A histidine lies among the nonpolar side chains of one face of the target, a bacterial PTS EIIA type-2 domain-containing protein. That face, with its rim of charged and polar residues, is the site for a 93-residue minibinder. All structures and binding outcomes described here come from computation, and none has been measured.

Target sequence: MDIADVLKHTSSELFLPDLQATDKESAIQELVSGLSSGMNIQNPDTILQMLQSRESLGSTAVGPGIAFPHGRTLAVQQLSILMARSTKGVDFDSEDGGPTHLFFVLIAPPQDMGHQYIKSLATLIDSVQDTDLRDKLMAADNYEAFCAALKGE

Starting binder: LRLVLTREGLYENEEQLAAMMRRAAARGVSPDRQQETLDFYAFELLKQNFRRGQRVAAEGSSPPAEAALARLRSLIKLIVRIFERLYDEVDAQ

Predicted complex (target, then binder):
Amino acid sequence: MDIADVLKHTSSELFLPDLQATDKESAIQELVSGLSSGMNIQNPDTILQMLQSRESLGSTAVGPGIAFPHGRTLAVQQLSILMARSTKGVDFDSEDGGPTHLFFVLIAPPQDMGHQYIKSLATLIDSVQDTDLRDKLMAADNYEAFCAALKGE
Amino acid sequence: LRLVLTREGLYENEEQLAAMMRRAAARGVSPDRQQETLDFYAFELLKQNFRRGQRVAAEGSSPPAEAALARLRSLIKLIVRIFERLYDEVDAQ
């Protein structure tokens, strides 16, 4: 699976170019609001509770500056990915103590054909190993530029 | 087990984490609970591998980029194989 395959699970309606929240609870709420808007979900509280529950087991911040909030819920029919950026930084309970600036939120149904959820998660985590990519993502002017950077263009 | 999983220092050894994933996949009455457990362990394994890569780069070592990629591909194959074993066991019941 490559990044082009991963990007099929997101859209410009699932891109938040600059989060306003600076604490973890407000950030999760803002991320869920973006998911709800972009997917027209009727039960955003279900997704909120799932993400909060997952984060309580341990932060999905992998460091430095990047987090992958994720989980499974009946509220979606297929893997959906929201991408978000925070210029100010969010206190997302990162083990390195630093702020989180990039968020990749992956929400999947309980039964996920072809293991798309875990493959997409792993592919994204691998991509952000590249610090040049992280810099390009922070500098991207819009959704198209953000995706082009992920695809190495 | 949850307390152990929330203390990251206990999952620095990929072999230990992979073994915990296999044991969690082999237990459980409900496929949904097994899947949640597998997802949690899979993410912890991916996070550990990510942080190892960052530490190696920060030490000024020049590890072969191909070796780091091969390690990640092996981790993904391991995770998928464990997930597929879970599905096979559910189907057999």

In the starting model, the binder's second helix lays F43 against that histidine, target H70, while its third helix runs along target H115, I118, K119 and A122. Below, target residues are always marked as such, and all others belong to the binder. Each design is made from, and compared with, the best one so far, called the parent.

What happens with T6I in a loop and F50M in helix 2?

Result: Predicted binding is about the same, and the parent stays. Position 6 has no steady contact with either side chain. F50 rests against target V62, G63, I125, V128 and Q129, whereas methionine keeps only target V62 and I125, and Q54 loses its hydrogen bond to target R134. A long, flexible, nonpolar side chain seems an adequate substitute despite covering less surface.

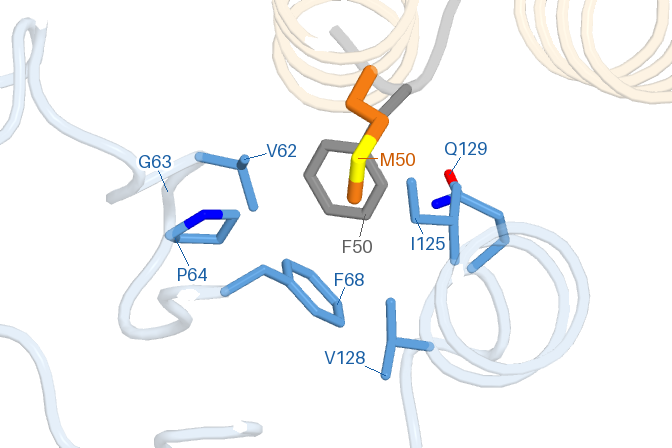
F50M beside target V62, I125, V128 and Q129, with the old side chain gray, the new one orange and target residues blue. The close-ups each come from a single predicted structure, whose polar contacts are dashed; the discussion ignores those that don't recur across predictions.

How does helix 2 respond to K47H and F50P together?

Result: The calculation strongly disfavors the pair, and it is dropped. In the parent, K47 touches target V62 and forms a salt bridge with target E95, next to the patch that F50 covers. The variant cannot be placed reliably on the target. Proline lacks the backbone NH that a helix needs and may distort this one, though losing the lysine could also matter.

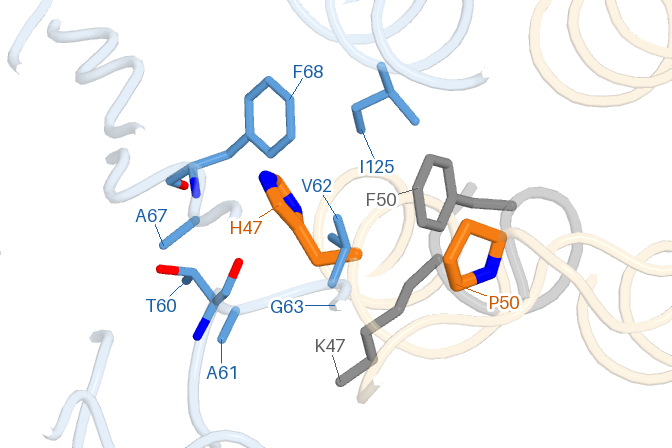
F50P and K47H, superimposed on the earlier pose near target T60, V62, G63 and I125.

What about F43P and L46K, a turn earlier in the same helix?

Result: This pair is predicted to weaken binding greatly, so the parent is unchanged. F43 normally nestles among target T60, V62, F68, H70, L121 and I125, and L46 lies on target A122 and I125. No trustworthy pose emerges for the variant. Trading a buried ring for proline and bringing a charge to a nonpolar surface are both plausible costs, which this design cannot separate.

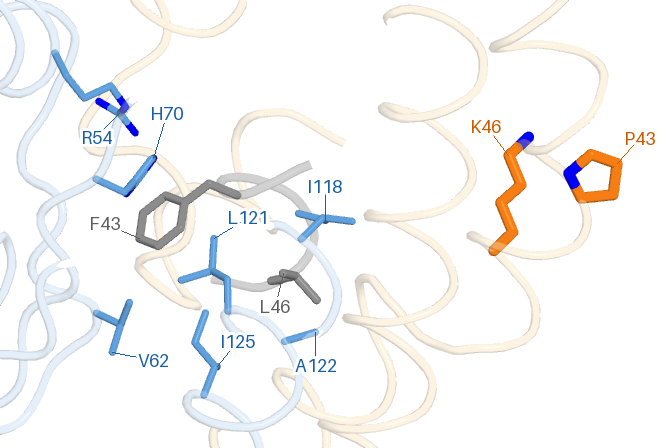
F43P and L46K, superimposed on the earlier pose near target V62, H70, L121, A122 and I125.

Does E84A, a shorter side chain in helix 3, make a difference?

Result: The modelled interface improves greatly, and this design becomes the parent. Glutamate lies against target H115; alanine keeps that contact and adds a hydrogen bond to it through the backbone. Elsewhere, Q35 gains a hydrogen bond to the backbone of target P110, and L46 reaches target L121. Meanwhile I79 and F83 leave target I118, and R51 loses its bond to the backbone of target A61. The smaller residue may let the helices settle differently in this particular sequence.

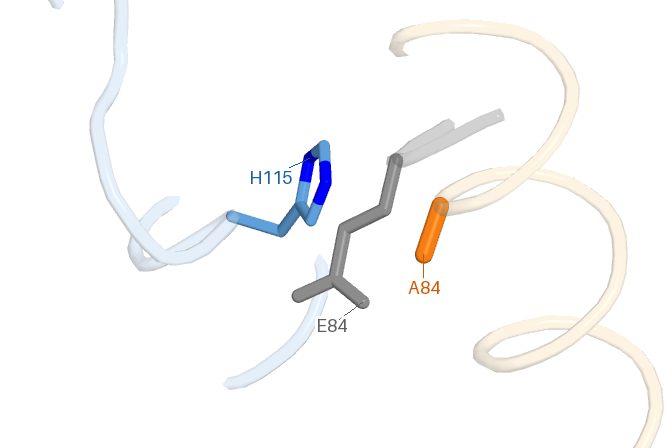
E84A next to target H115, with the two binders superimposed.

With A84 in place, what follows from E44I and R51P in helix 2?

Result: Binding is predicted to be far weaker, and neither mutation is kept. E44 only grazes target R54, but R51 hydrogen-bonds to the backbone of target V62 and pairs with target E95. The model finds no dependable placement for the variant. Another proline within the main contact helix is the likely cause, although it is not tested alone.

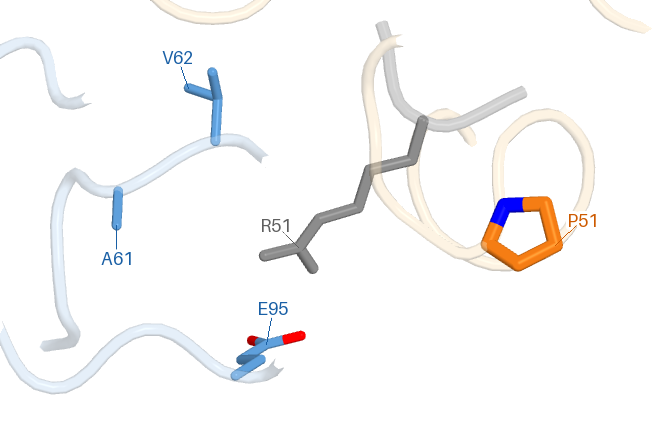
R51P, superimposed on the earlier pose near target A61, V62 and E95.

What do E12R in helix 1 and S62G in a loop bring?

Result: The calculation favors them, and both pass into the new parent. Neither position holds a steady contact with the target before or after, so the contacts do not explain the gain. A change in overall charge or loop flexibility is possible, but remains a guess.

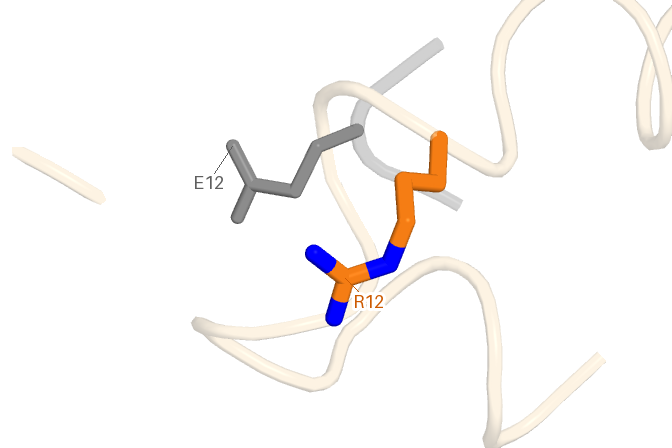
E12R in the superimposed binders, with no target residue near enough to draw.

How does the binder fare with A42T and F50I, both in helix 2?

Result: The modelled interface deteriorates sharply, and the parent stands. Threonine packs against target I118, which alanine hardly reaches. Isoleucine holds target V62 and I125 but gives up the phenylalanine's contacts with target V128 and Q129. Q54 exchanges its hydrogen bonds to target Q129 for a bond to the backbone of target G63, and R51 lets go of the backbone of target V62. Since methionine at position 50 also covers less surface and is tolerated, shape may matter here: both new residues branch close to the backbone, which suits a helix less well.

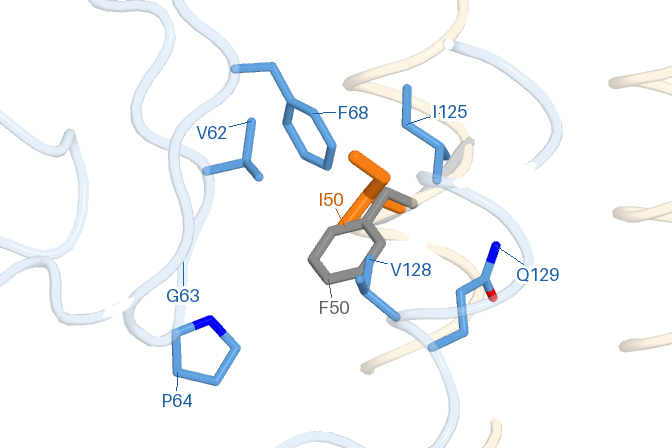
F50I among target V62, G63, I125, V128 and Q129.

What is the effect of Y87F, which removes a hydroxyl from helix 3?

Result: The prediction hardly moves, and the parent keeps its tyrosine. Either ring rests on target I118, and D39 picks up some packing against target R72. The hydroxyl appears to contribute little.

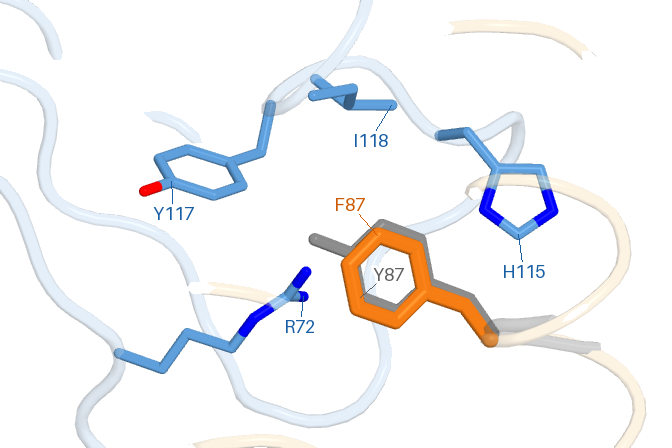
Y87F near target R72, H115, Y117 and I118.

Where do Q35K in helix 2 and L75N in helix 3 lead?

Result: The design comes out level with the parent and is not carried forward. Like glutamine, lysine lies along target R72 and hydrogen-bonds to the backbone of target P110, though it also puts a positive charge near that arginine. The preserved contacts may be why so little changes. Position 75 has no lasting contact in either form.

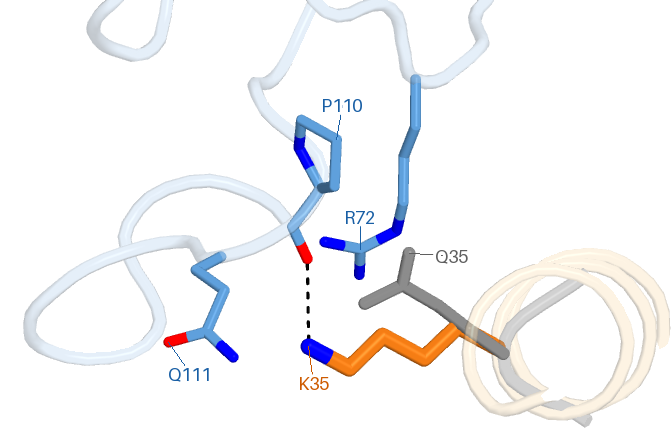
Q35K beside target R72, P110 and Q111.

What happens when R51Q takes a charge out of helix 2?

Result: Predicted binding holds steady, and R51 stays in the parent. Glutamine keeps the hydrogen bond to the backbone of target V62 and replaces the salt bridge to target E95 with a hydrogen bond. The backbone of A84 also bonds to target H115, a contact absent from the current parent's model. Donating hydrogen bonds seems to matter more at position 51 than carrying a charge.

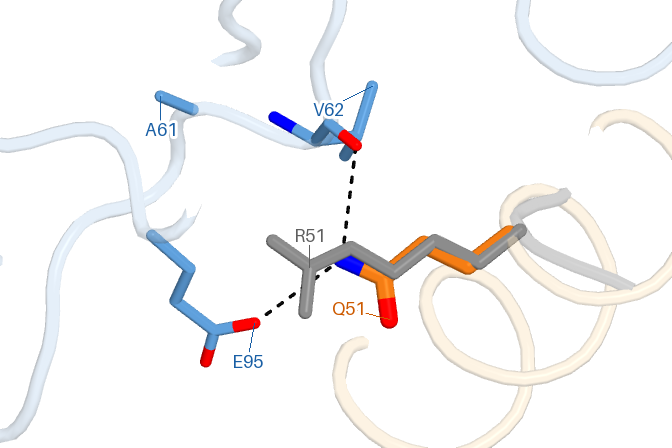
R51Q beside target A61, V62 and E95.

And if V80D puts a charge into helix 3?

Result: The mutation is heavily disfavored by the calculation and is discarded. Valine sits against target I118, while aspartate instead hydrogen-bonds to target H115. New contacts appear, including a salt bridge from E44 to target R54, but Q35 loses its bond to target P110, L46 leaves target L121, and the backbone of F50 no longer bonds to target Q129. A carboxylate is costly to pull out of water, and probably fits poorly beside the target's isoleucine.

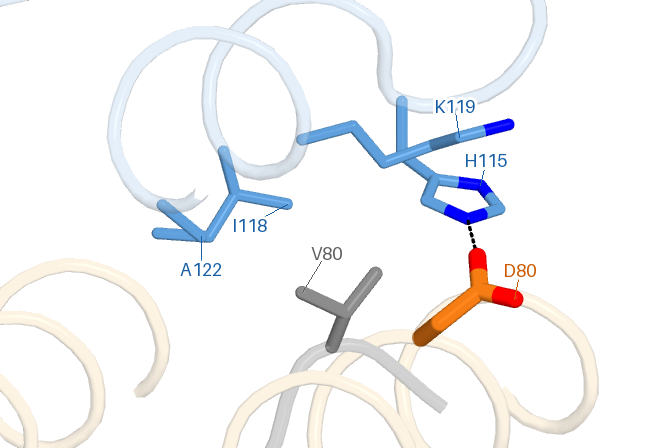
V80D near target H115, I118, K119 and A122.

How does Q35K do when its partner is F40Y, also in helix 2?

Result: Together they are predicted to strengthen binding, and both join the parent. K35 retains the glutamine's contacts with target R72 and P110, and Y40 covers target R54 and L57 as phenylalanine does. The added packing is nearby, with D32 against target P110 and D39 against target R72 and Y117. The earlier neutral outcome involving Q35K hints that tyrosine contributes, but neither mutation is tested by itself.

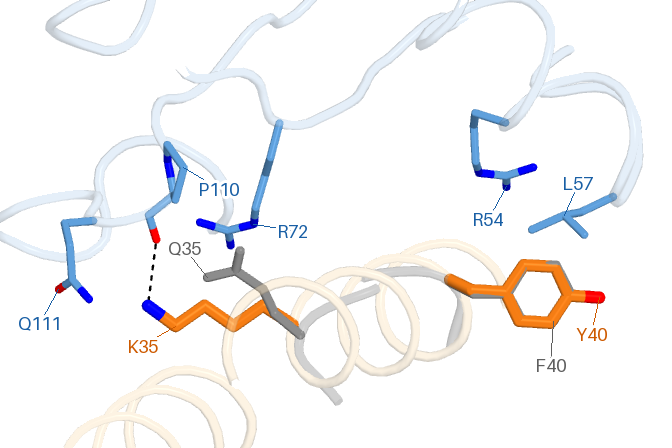
Q35K and F40Y with target R54, L57, R72, P110 and Q111.

What does an aromatic ring do further along helix 2, in Q54Y?

Result: The calculation has no real preference, so the parent remains. Glutamine hydrogen-bonds to target Q129 and R134. Tyrosine keeps the bond from its own backbone to target Q129 and otherwise leans on target P64 and R134. Packing apparently makes up for the lost polar contacts.

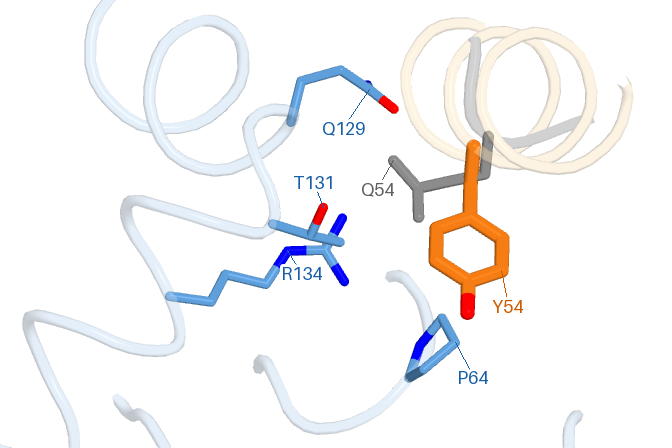
Q54Y near target P64, Q129, T131 and R134.

What comes of combining K35L with R51Q in helix 2?

Result: Modelled binding is essentially unchanged, and neither is adopted. Leucine touches target R72 and P110 without the lysine's hydrogen bond, while Q51 again bonds to target V62 and E95. Packing is lost between D32 and target P110, F43 and target L121, and V80 and target K119. Neither positive charge looks essential.

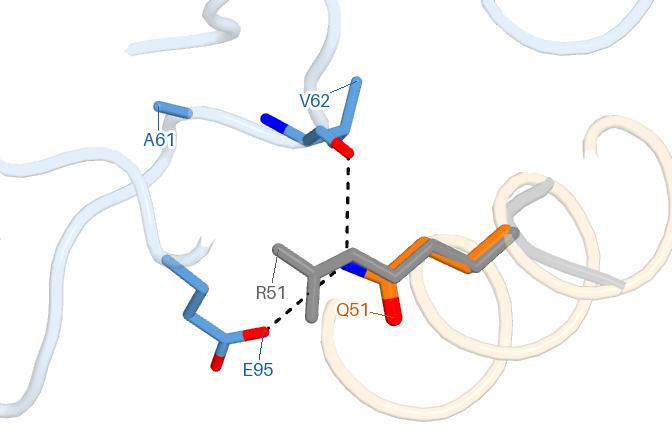
R51Q with target A61, V62 and E95.

How is Y87R in helix 3 received?

Result: The modelled interface deteriorates, and tyrosine is retained. Arginine leaves target I118 and bonds to the backbone of target P110, close to the like charge of target R72. K35 loses its contacts with those residues and D32 comes away from target P110, although E44 gains a salt bridge to target R54. Lost ring packing, repulsion and competition with K35 may all contribute.

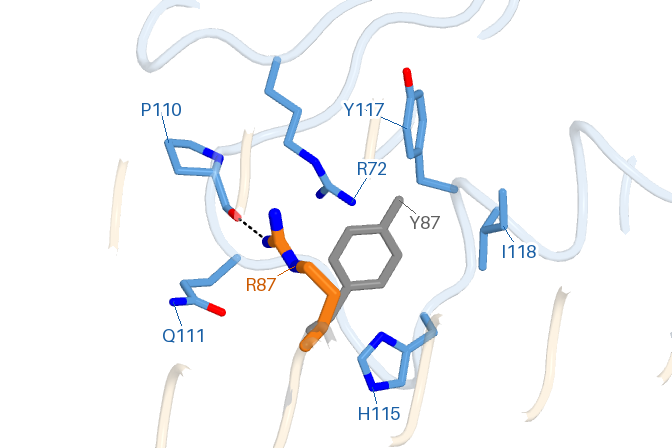
Y87R among target R72, P110, H115 and I118.

What if R51Q in helix 2 is paired with A84E, returning glutamate to helix 3?

Result: The prediction is about even with the parent, which stays. Q51 bonds to target V62 and E95 as before. E84 touches target H115, as alanine does, and adds a salt bridge to target K119. V80 loses contact with that lysine, and Y87 gains contact with target H115. The salt bridge, absent from the starting model, may offset the glutamate's bulk, so alanine's earlier advantage seems to depend on the surrounding sequence.

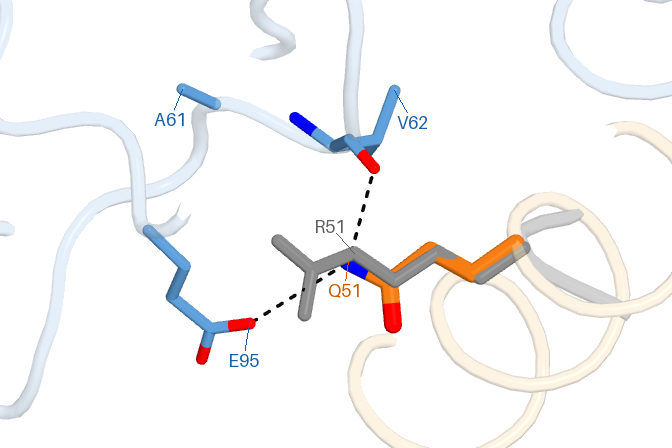
R51Q alongside target A61, V62 and E95.

The best design overall is the parent formed by adding Q35K and F40Y. It carries E12R, Q35K, F40Y, S62G and E84A, has a confidently modelled interface, and is predicted to bind far better than the start.

Final binder: LRLVLTREGLYRNEEQLAAMMRRAAARGVSPDRQKETLDYYAFELLKQNFRRGQRVAAEGSGPPAEAALARLRSLIKLIVRIFARLYDEVDAQ

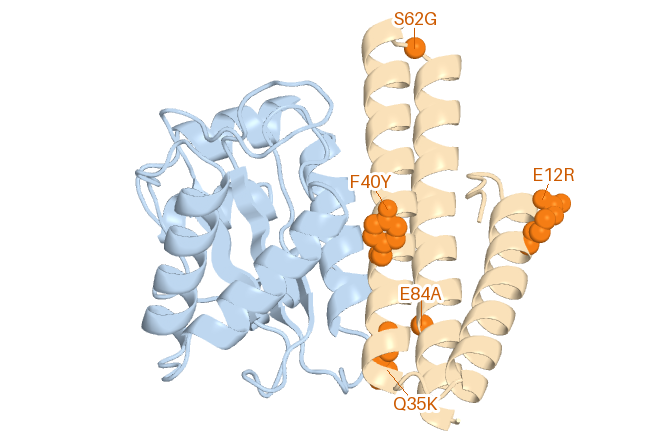
The whole final complex, with the target pale blue, the binder pale orange and side chains that differ from the start as orange spheres.

Against this target, the predictions favor an unbroken helix presenting F43, L46 and F50 to the nonpolar surface around target V62, L121 and I125. Position 50 accepts phenylalanine or methionine. Polar contacts flank this core: D39 pairs with target R72, K47 pairs with target E95, and arginine or glutamine at position 51 donates hydrogen bonds. An aromatic ring at position 40 covers target R54 and L57, with tyrosine favored in combination with K35, while positions 35 and 54 each tolerate quite different side chains.

On helix 3, the calculation favors nonpolar valine at position 80 and an aromatic ring at 87, both against target I118. Alanine suits position 84, although glutamate is tolerated in a later sequence alongside R51Q. The changes it disfavors are aspartate at 80, arginine at 87, the branched pair A42T and F50I, and every tested combination that puts proline into helix 2.